The target is a DsrE family protein, with the sequence: MVFAVRHTDVMLKLLGTPHQSDLVTSALRLAQALLDEGAAVQVWACGDATALTCAAFGDSKPVNVAERTVDHPSTGTVIRELLTAYPDRLDWYVCRFCCAERGRSEQISEVVKRPPSQFWQHVRATDKVVAMGVC

The starting antibody Fv, numbered sequentially along each chain, is: VH: QVQLVQSGAEVKKPGASVKVSCKAFGYTFTYSGIHWVRQAPGQGLEWVGWIDAYSGDTNYAQKFQGRVTMTRDTSISTAYMELSRLRSDDTAVYYCARDLGGFLALEIWGQGTMVTVSS VL: DIQMTQSPSSVSASVGDRVTIACRASESIDDDANWYQQRPGKAPQLLIYAADSLYSGVPSRFSGSGSGTDFTLTINSLQPEDFATYYCQQAYVLPFTFGGGTKLEIK

A model of the two together, with the target as the first chain:
């Protein structure tokens, strides 16, 4: 099975729970910092990180122990805003198998579902891989 | 404004080669892949292949393997498709199109280049 | 290769009608179906990607639905400018393949 994957400077490989606010905050801040430097970035979300962009979680808010208000944007909304702001330099991929396995097949329209067999081609298409995960 | 502009129509004899150009405007050329799609007169659409504008990596449909070469020149933001050993059934309009990032939808299309192969 | 079977091959409808065009993939393509409009003498234009996502600038009377093997394009309240040929396309694996097209004629 052959795929086309556009080039990126950095892949952020995310593995972790959506309830880990430090992981989510760090990943989004790193993505923003890379984009501010002009890098092309792809994200590959695997495991429980596929919940970050699940359409059923569209009302969910990032965990913020210092502030819990109705007006906090959900993590999915923040990711959608990043993708809208950087359409030429940011791709967000979610593992199709992990989505199906966890009942998260309904993803926001701004992200791309990919089979895990394609992961090697994504690695070949990027200059650097930074893996970020829980524990 | 994002656009793709293709070279003009070509008339060729069987056995010849044709090289079609596709120049990109209004975006960073290396951030998107370029696909080539053809349409024979009165017929549907047929995918020919793809090139990654950054790396120059290619993928061709099996029926064109060995006859098509896709290249690009990043200094002038231009992609090329060359088709060799032309046959009358290669008569078609050839389009270039950039993909919509990771979705691989064909977002922006060139105006098309008519290639006519006749004796 | 994945075959895309499109139906009907042509349809005649009046302004204001609702038109539905179907596309079937020979194997599951999840939601990796795209729809294009091609006016006579023009290049195709993207309408819908990822089965149901409306491309920027496309009128909201266009919508897509489906997953797996069965997909539809719907045009609500047909307008005179909508007469064209419509193509579905799978973007699940290379080579990309297109449906045979549906010619929409407005009476």

All structures and effects on binding described here are computed predictions, and none has been measured.

The first step, heavy Gly102Ile + Phe103Tyr + Leu104Glu + light Asp31Asn, is computed to be strongly unfavorable relative to the starting design. In that design, the backbone of heavy Gly102 in CDR-H3 hydrogen-bonds to target Asp91 and Arg114, heavy Phe103 lies along target Ser109 to Val112, and heavy Leu104 rests against target Ala4. Light Asp31 forms a salt bridge with target Lys113. The variant cannot be placed reliably on the target, so its contacts cannot show which substitution is responsible. The starting design remains the running best.

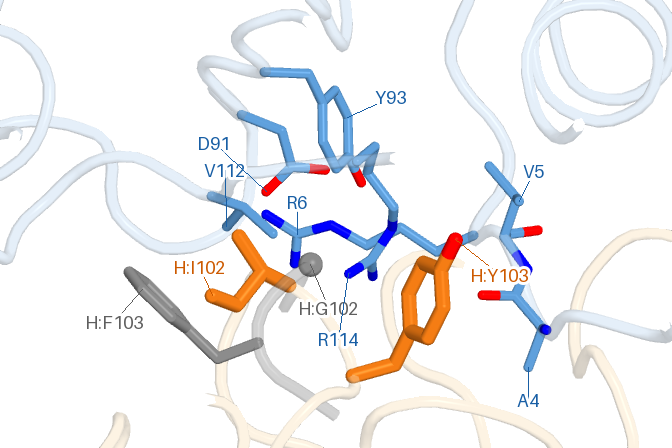
Heavy Gly102Ile + Phe103Tyr overlaid on the earlier pose near target Asp91, Tyr93, Val112 and Arg114, with old side chains gray, new ones orange and target residues blue. Throughout, dashed lines are the polar contacts of just the one model drawn; a bond that most other predictions lack is treated as absent in the text.

With heavy Gly102Pro + Leu104Asn, the modelled interface improves. Heavy Pro102 gives up the backbone hydrogen bond to target Asp91 but keeps the one to Arg114, and its ring sits against target Asp91, Tyr93 and Val112. Heavy Asn104 still touches target Ala4, and adds hydrogen bonds to that residue's backbone and to target Arg114. Proline plausibly supplies compact packing and a stiffer loop, while the amide satisfies polar groups that leucine cannot, although their shares of the gain are not separable. Both substitutions enter the running best.

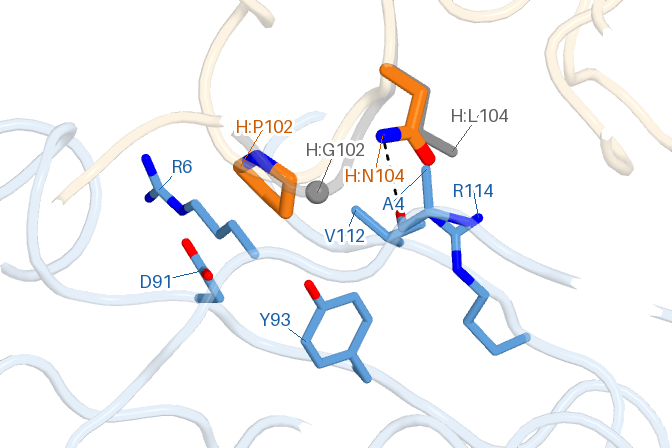
Heavy Gly102Pro + Leu104Asn with target Ala4, Asp91, Tyr93, Val112 and Arg114.

Heavy Tyr31Trp + Ser32Asp + Phe103Leu + Asn104Pro is expected to hurt considerably. In CDR-H1 of the running best, heavy Tyr31 hydrogen-bonds to the backbone of target Gly38 and leans on target Arg89, while heavy Ser32 only grazes target Arg6. Heavy Phe103 covers target Glu110 to Val112. No dependable arrangement emerges for the variant. Proline cannot make the side-chain hydrogen bonds of heavy Asn104, which is one possible cause among the four changes, and none is kept.

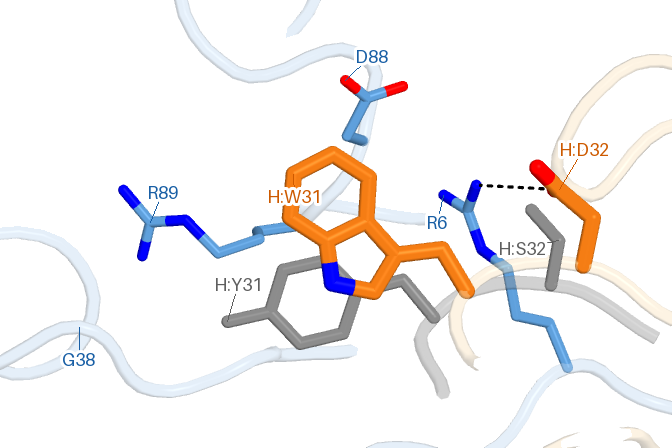
Heavy Tyr31Trp + Ser32Asp with target Arg6, Gly38, Asp88 and Arg89.

The next step, heavy His35Asp + Asn104Ile, underperforms in silico by a wide margin and is discarded. Heavy His35 has only slight contact with target Ala4, and the aspartate has no persistent partner on the target. Heavy Ile104 still meets target Ala4 but loses both of the asparagine's hydrogen bonds. A backbone hydrogen bond between light Leu94 and target Val2 also disappears. This suggests that nonpolar contact at heavy 104 is a poor replacement for the amide, though the new charge at heavy 35 may also contribute.

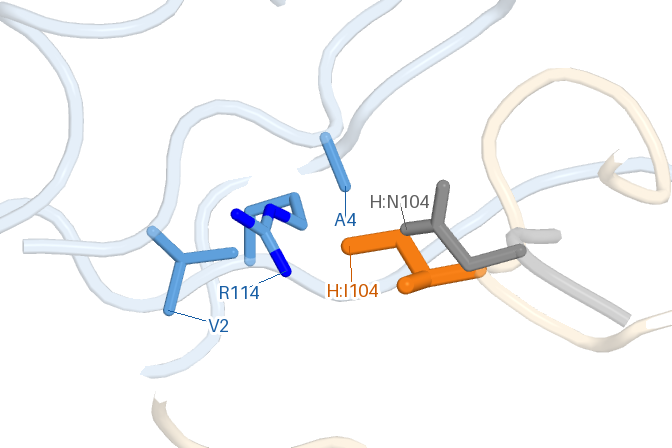
Heavy Asn104Ile with target Val2, Ala4 and Arg114.

Under heavy Tyr31Gln + Gly101Tyr + Asn104Trp + light Tyr92Phe, the modelled interface deteriorates sharply. Beforehand, heavy Gly101 just reaches target Arg6 and Pro87, and light Tyr92 makes only glancing contacts. The variant removes the aromatic ring beside target Arg89 and the amide bonded to target Ala4 and Arg114, while adding two large rings to CDR-H3. Crowding is conceivable, but there is no trustworthy model of the complex in which to check it. The running best is unchanged.

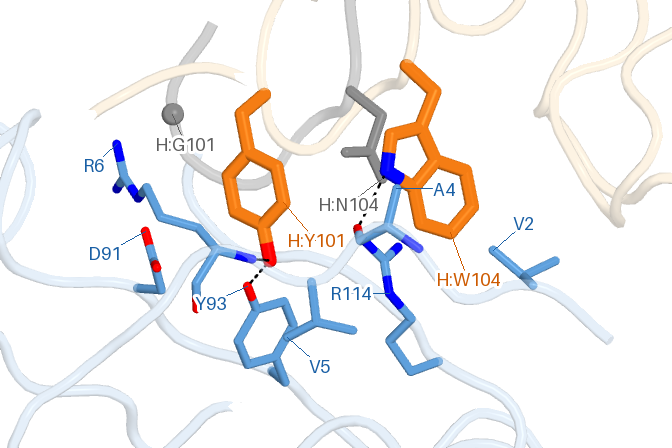
Heavy Gly101Tyr + Asn104Trp with target Ala4, Arg6, Asp91, Tyr93 and Arg114.

Heavy Tyr54Asn + Gly101Asn is computed to be about neutral. In CDR-H2, heavy Asn54 preserves the contact with target His7 and adds a hydrogen bond to it, while heavy Asn101 settles against target Arg6. Nearby, heavy Trp50 gains contact with target Val5, and heavy Asp52 touches target His7 and bonds to its backbone, whereas heavy Phe103 loses target Val111. The added contacts bring no net advantage, and the pair is not adopted.

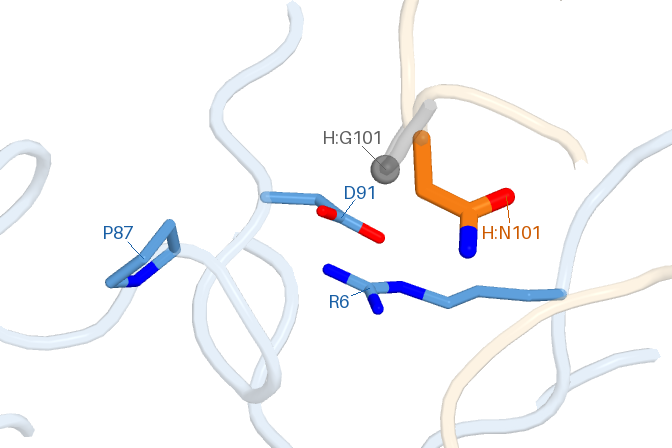
Heavy Gly101Asn with target Arg6, Pro87 and Asp91.

Light Asp30Arg, on its own, is expected to hurt greatly. Light Asp30 in CDR-L1 forms a salt bridge with target Arg96. The new arginine still lies against that residue, but now places one positive charge beside another. Replacing attraction with repulsion is the likely explanation, and the running best keeps its aspartate.

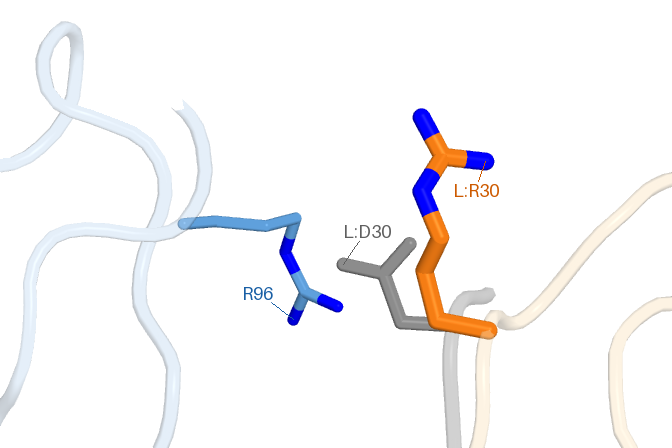
Light Asp30Arg with target Arg96.

The combination heavy Tyr54Asp + Arg98Gly + light Asp32Glu + Phe96Ile underperforms severely in silico. In the running best, heavy Tyr54 rests on target His7 and light Asp32 pairs with target Arg114, while heavy Arg98 and light Phe96 merely brush target Asp88 and Ala4, respectively. The variant's position on the target is too uncertain for contacts to explain the loss. Residues with little target contact may still support the antibody's loops, but this step cannot establish that, and it is set aside.

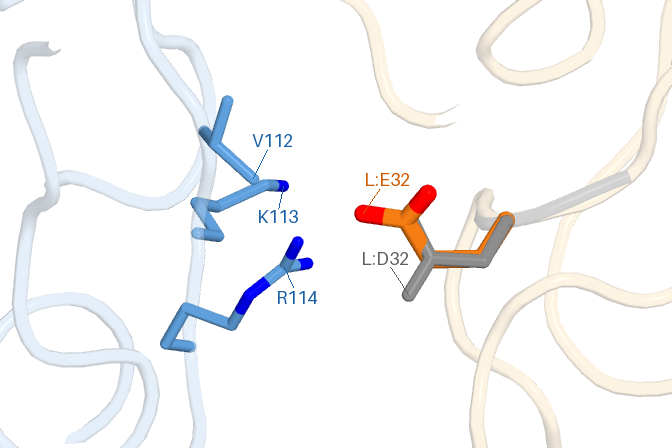
Light Asp32Glu overlaid on the earlier pose, with target Val112, Lys113 and Arg114.

Heavy Gly101Asn alone is computed to be favorable and joins the running best. Where glycine scarcely reaches target Arg6, asparagine lies against it. Heavy Trp50 also gains contact with target Val5 and Arg6, and heavy Asp52 with target Arg6, although heavy Phe103 again loses target Val111. A modest polar side chain here seems to draw the heavy chain more closely around the target's N-terminal segment. Comparison with the earlier neutral pair suggests that heavy Tyr54Asn offsets this benefit despite its extra hydrogen bond.

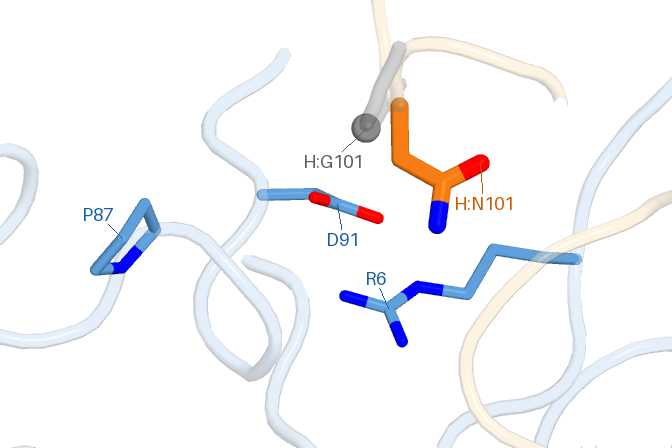
Heavy Gly101Asn beside target Arg6, Pro87 and Asp91.

After heavy Phe103Arg, the modelled interface is about as good as before. The phenylalanine touches target Glu110 and Val112; the arginine keeps the Val112 contact and hydrogen-bonds to the backbone of target Ser109 and Val111. Heavy Trp50 meanwhile loses target Arg6. Aromatic packing appears to be traded roughly evenly for polar bonding, and the running best retains phenylalanine.

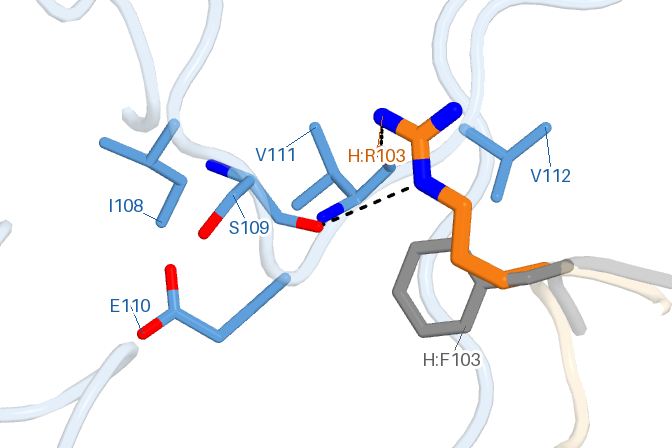
Heavy Phe103Arg with target Ile108 to Val112.

Heavy Tyr31Phe is expected neither to help nor to hurt appreciably. The backbone hydrogen bond to target Arg6 and the contact with target Arg89 both persist. The ring now also meets target Ala40, and light Leu94 gains contact with target Ala4. The tyrosine hydroxyl therefore looks dispensable in this setting, but the step leaves the running best as it is.

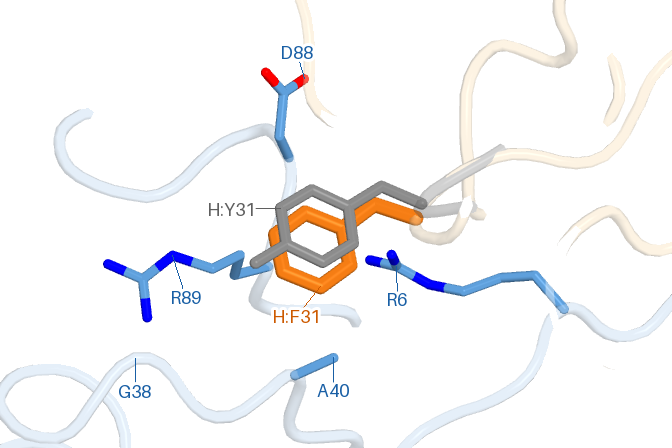
Heavy Tyr31Phe with target Arg6, Gly38, Ala40, Asp88 and Arg89.

Heavy Tyr31Phe + Tyr54Lys + Phe103Arg + light Asp31Glu outperforms the running best in silico, and all four substitutions are carried forward. Heavy Phe31 keeps its backbone bond to target Arg6 and sits among target Ala40, Asp88 and Arg89. Heavy Lys54 takes over the contact with target His7, and heavy Arg103 again bonds to the backbone of target Ser109 and Val111. Light Glu31 forms a salt bridge with target Lys113, which the shorter aspartate hardly reaches in the preceding design. Heavy Trp50 loses target Arg6, and heavy Pro102 loses its hydrogen bond to target Arg114. Since the changes at heavy 31 and 103 are neutral individually, the salt bridge is a reasonable candidate for the gain, but heavy Lys54 or a joint effect could equally account for it.

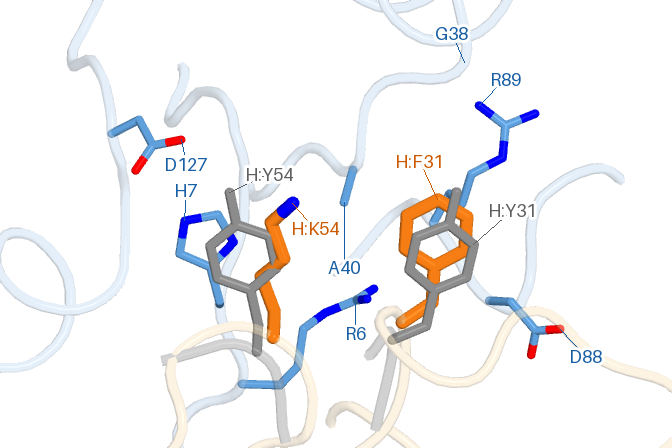
Heavy Tyr31Phe + Tyr54Lys with target Arg6, His7, Ala40, Asp88, Arg89 and Asp127.

Heavy Asp52Tyr + Lys54Asn + Asn104Leu + light Val93Met is computed to be highly unfavorable and is not retained. All four original residues engage the target's N-terminal segment: heavy Asp52 contacts Arg6 and bonds to the His7 backbone, heavy Lys54 touches His7, heavy Asn104 bonds to the Ala4 backbone, and light Val93 covers Met1 and Val2. Disturbing these together may undo the hold on that segment, although the variant yields no credible placement to confirm it.

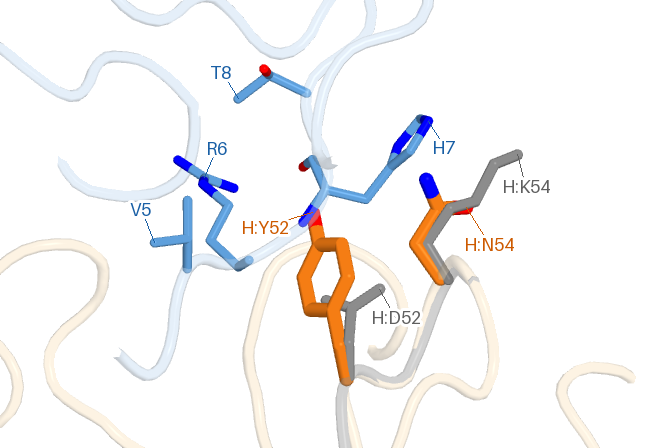
Heavy Asp52Tyr + Lys54Asn overlaid on the earlier pose, with target Val5 to Thr8.

With heavy Ala53Pro + light Asp30Tyr, the design performs on a par with the running best in silico and does not replace it. Heavy 53 has no lasting target contact as either residue. Light Tyr30 lies against target Arg96 in place of the salt bridge, while light Glu31 acquires a salt bridge to that same arginine, perhaps compensating. Among other shifts, light Tyr92 loses its hold on target Arg96 and light Val93 gains contact with target Phe3.

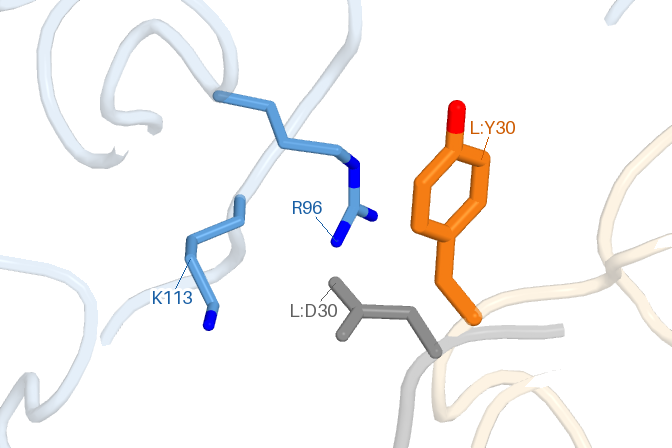
Light Asp30Tyr with target Arg96 and Lys113.

Light Phe96Trp in CDR-L3 is computed to make little difference and is not taken up. The phenylalanine has no stable target contact, and the larger ring only skims target Ala4. Elsewhere, heavy Pro102 and light Asp32 regain their interactions with target Arg114, and light Glu31 pairs with target Arg96. These gains appear to be balanced by lost heavy-chain contacts with target Val5 and Asp88 and a lost hydrogen bond from light Tyr92 to target Arg96.

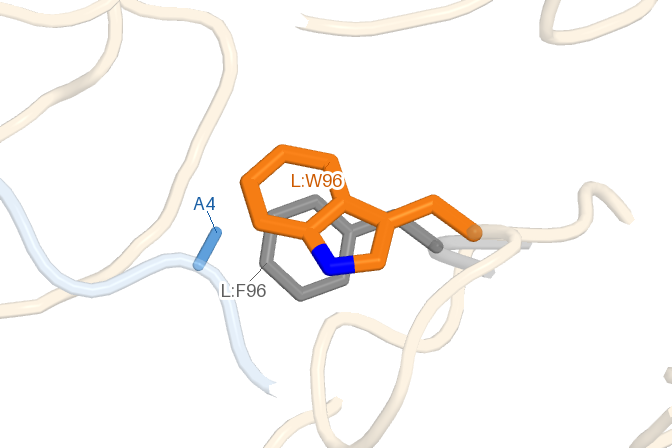
Light Phe96Trp with target Ala4.

Light Asp30Tyr + Ser53Lys leaves the modelled interface at about the same level, so neither is kept. Light Lys53 in CDR-L2 makes fuller contact with target Ser109 than serine does, and heavy Pro102 recovers its bond to target Arg114. Light Tyr30 again rests on target Arg96 as light Tyr92 releases it, and light Glu31 switches from target Lys113 to Arg96. Both tyrosine variants suggest that an uncharged ring is tolerated at light 30, at least when a neighboring acid can pair with the arginine.

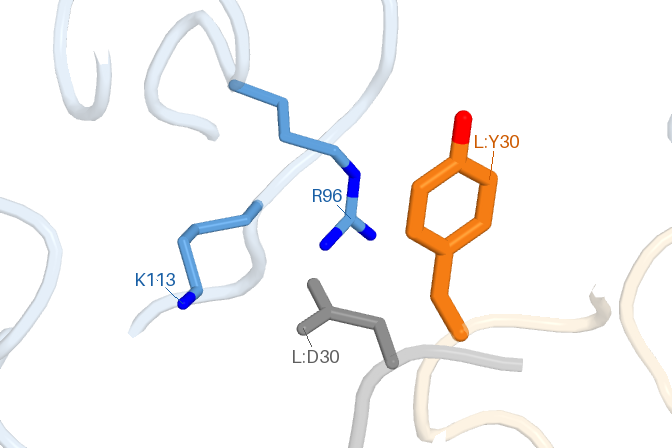
Light Asp30Tyr beside target Arg96 and Lys113.

The best design overall carries heavy Tyr31Phe + Tyr54Lys + Gly101Asn + Gly102Pro + Phe103Arg + Leu104Asn + light Asp31Glu. It far outperforms the starting design in silico, and its interface is predicted with confidence.

Its sequence is: VH: QVQLVQSGAEVKKPGASVKVSCKAFGYTFTFSGIHWVRQAPGQGLEWVGWIDAKSGDTNYAQKFQGRVTMTRDTSISTAYMELSRLRSDDTAVYYCARDLNPRNALEIWGQGTMVTVSS VL: DIQMTQSPSSVSASVGDRVTIACRASESIDEDANWYQQRPGKAPQLLIYAADSLYSGVPSRFSGSGSGTDFTLTINSLQPEDFATYYCQQAYVLPFTFGGGTKLEIK

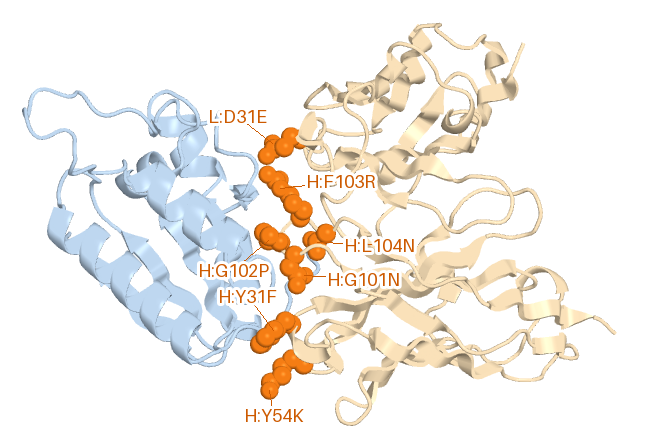
The whole final complex, with the target pale blue, the antibody pale orange and side chains that differ from the start as orange spheres.

The predictions favor a binder that follows the target's N-terminal segment from Met1 to His7, combining packing with hydrogen bonds to its backbone. Light Val93 and Leu94 and heavy Trp50 supply nonpolar surface, while heavy Asp52 bonds to the backbone at target His7. In CDR-H3, the preferred set is asparagine at heavy 101 against target Arg6, proline at heavy 102 against target Asp91, Tyr93 and Val112, and asparagine at heavy 104 linking target Ala4 and Arg114. Only the first of these is shown to be favorable in isolation. Heavy 31 accepts tyrosine or phenylalanine beside target Arg89, heavy 54 accepts tyrosine or lysine beside target His7, and heavy 103 accepts phenylalanine or arginine beside target Val112.

On the light chain, the predictions favor acidic residues at 30 and 31, facing target Arg96 and Lys113. The clearest thing to avoid is a positive charge at light 30. Replacing heavy Asn104 with a nonpolar or bulky residue also warrants caution, since every such variant is computed to be much worse, although each carries other substitutions as well.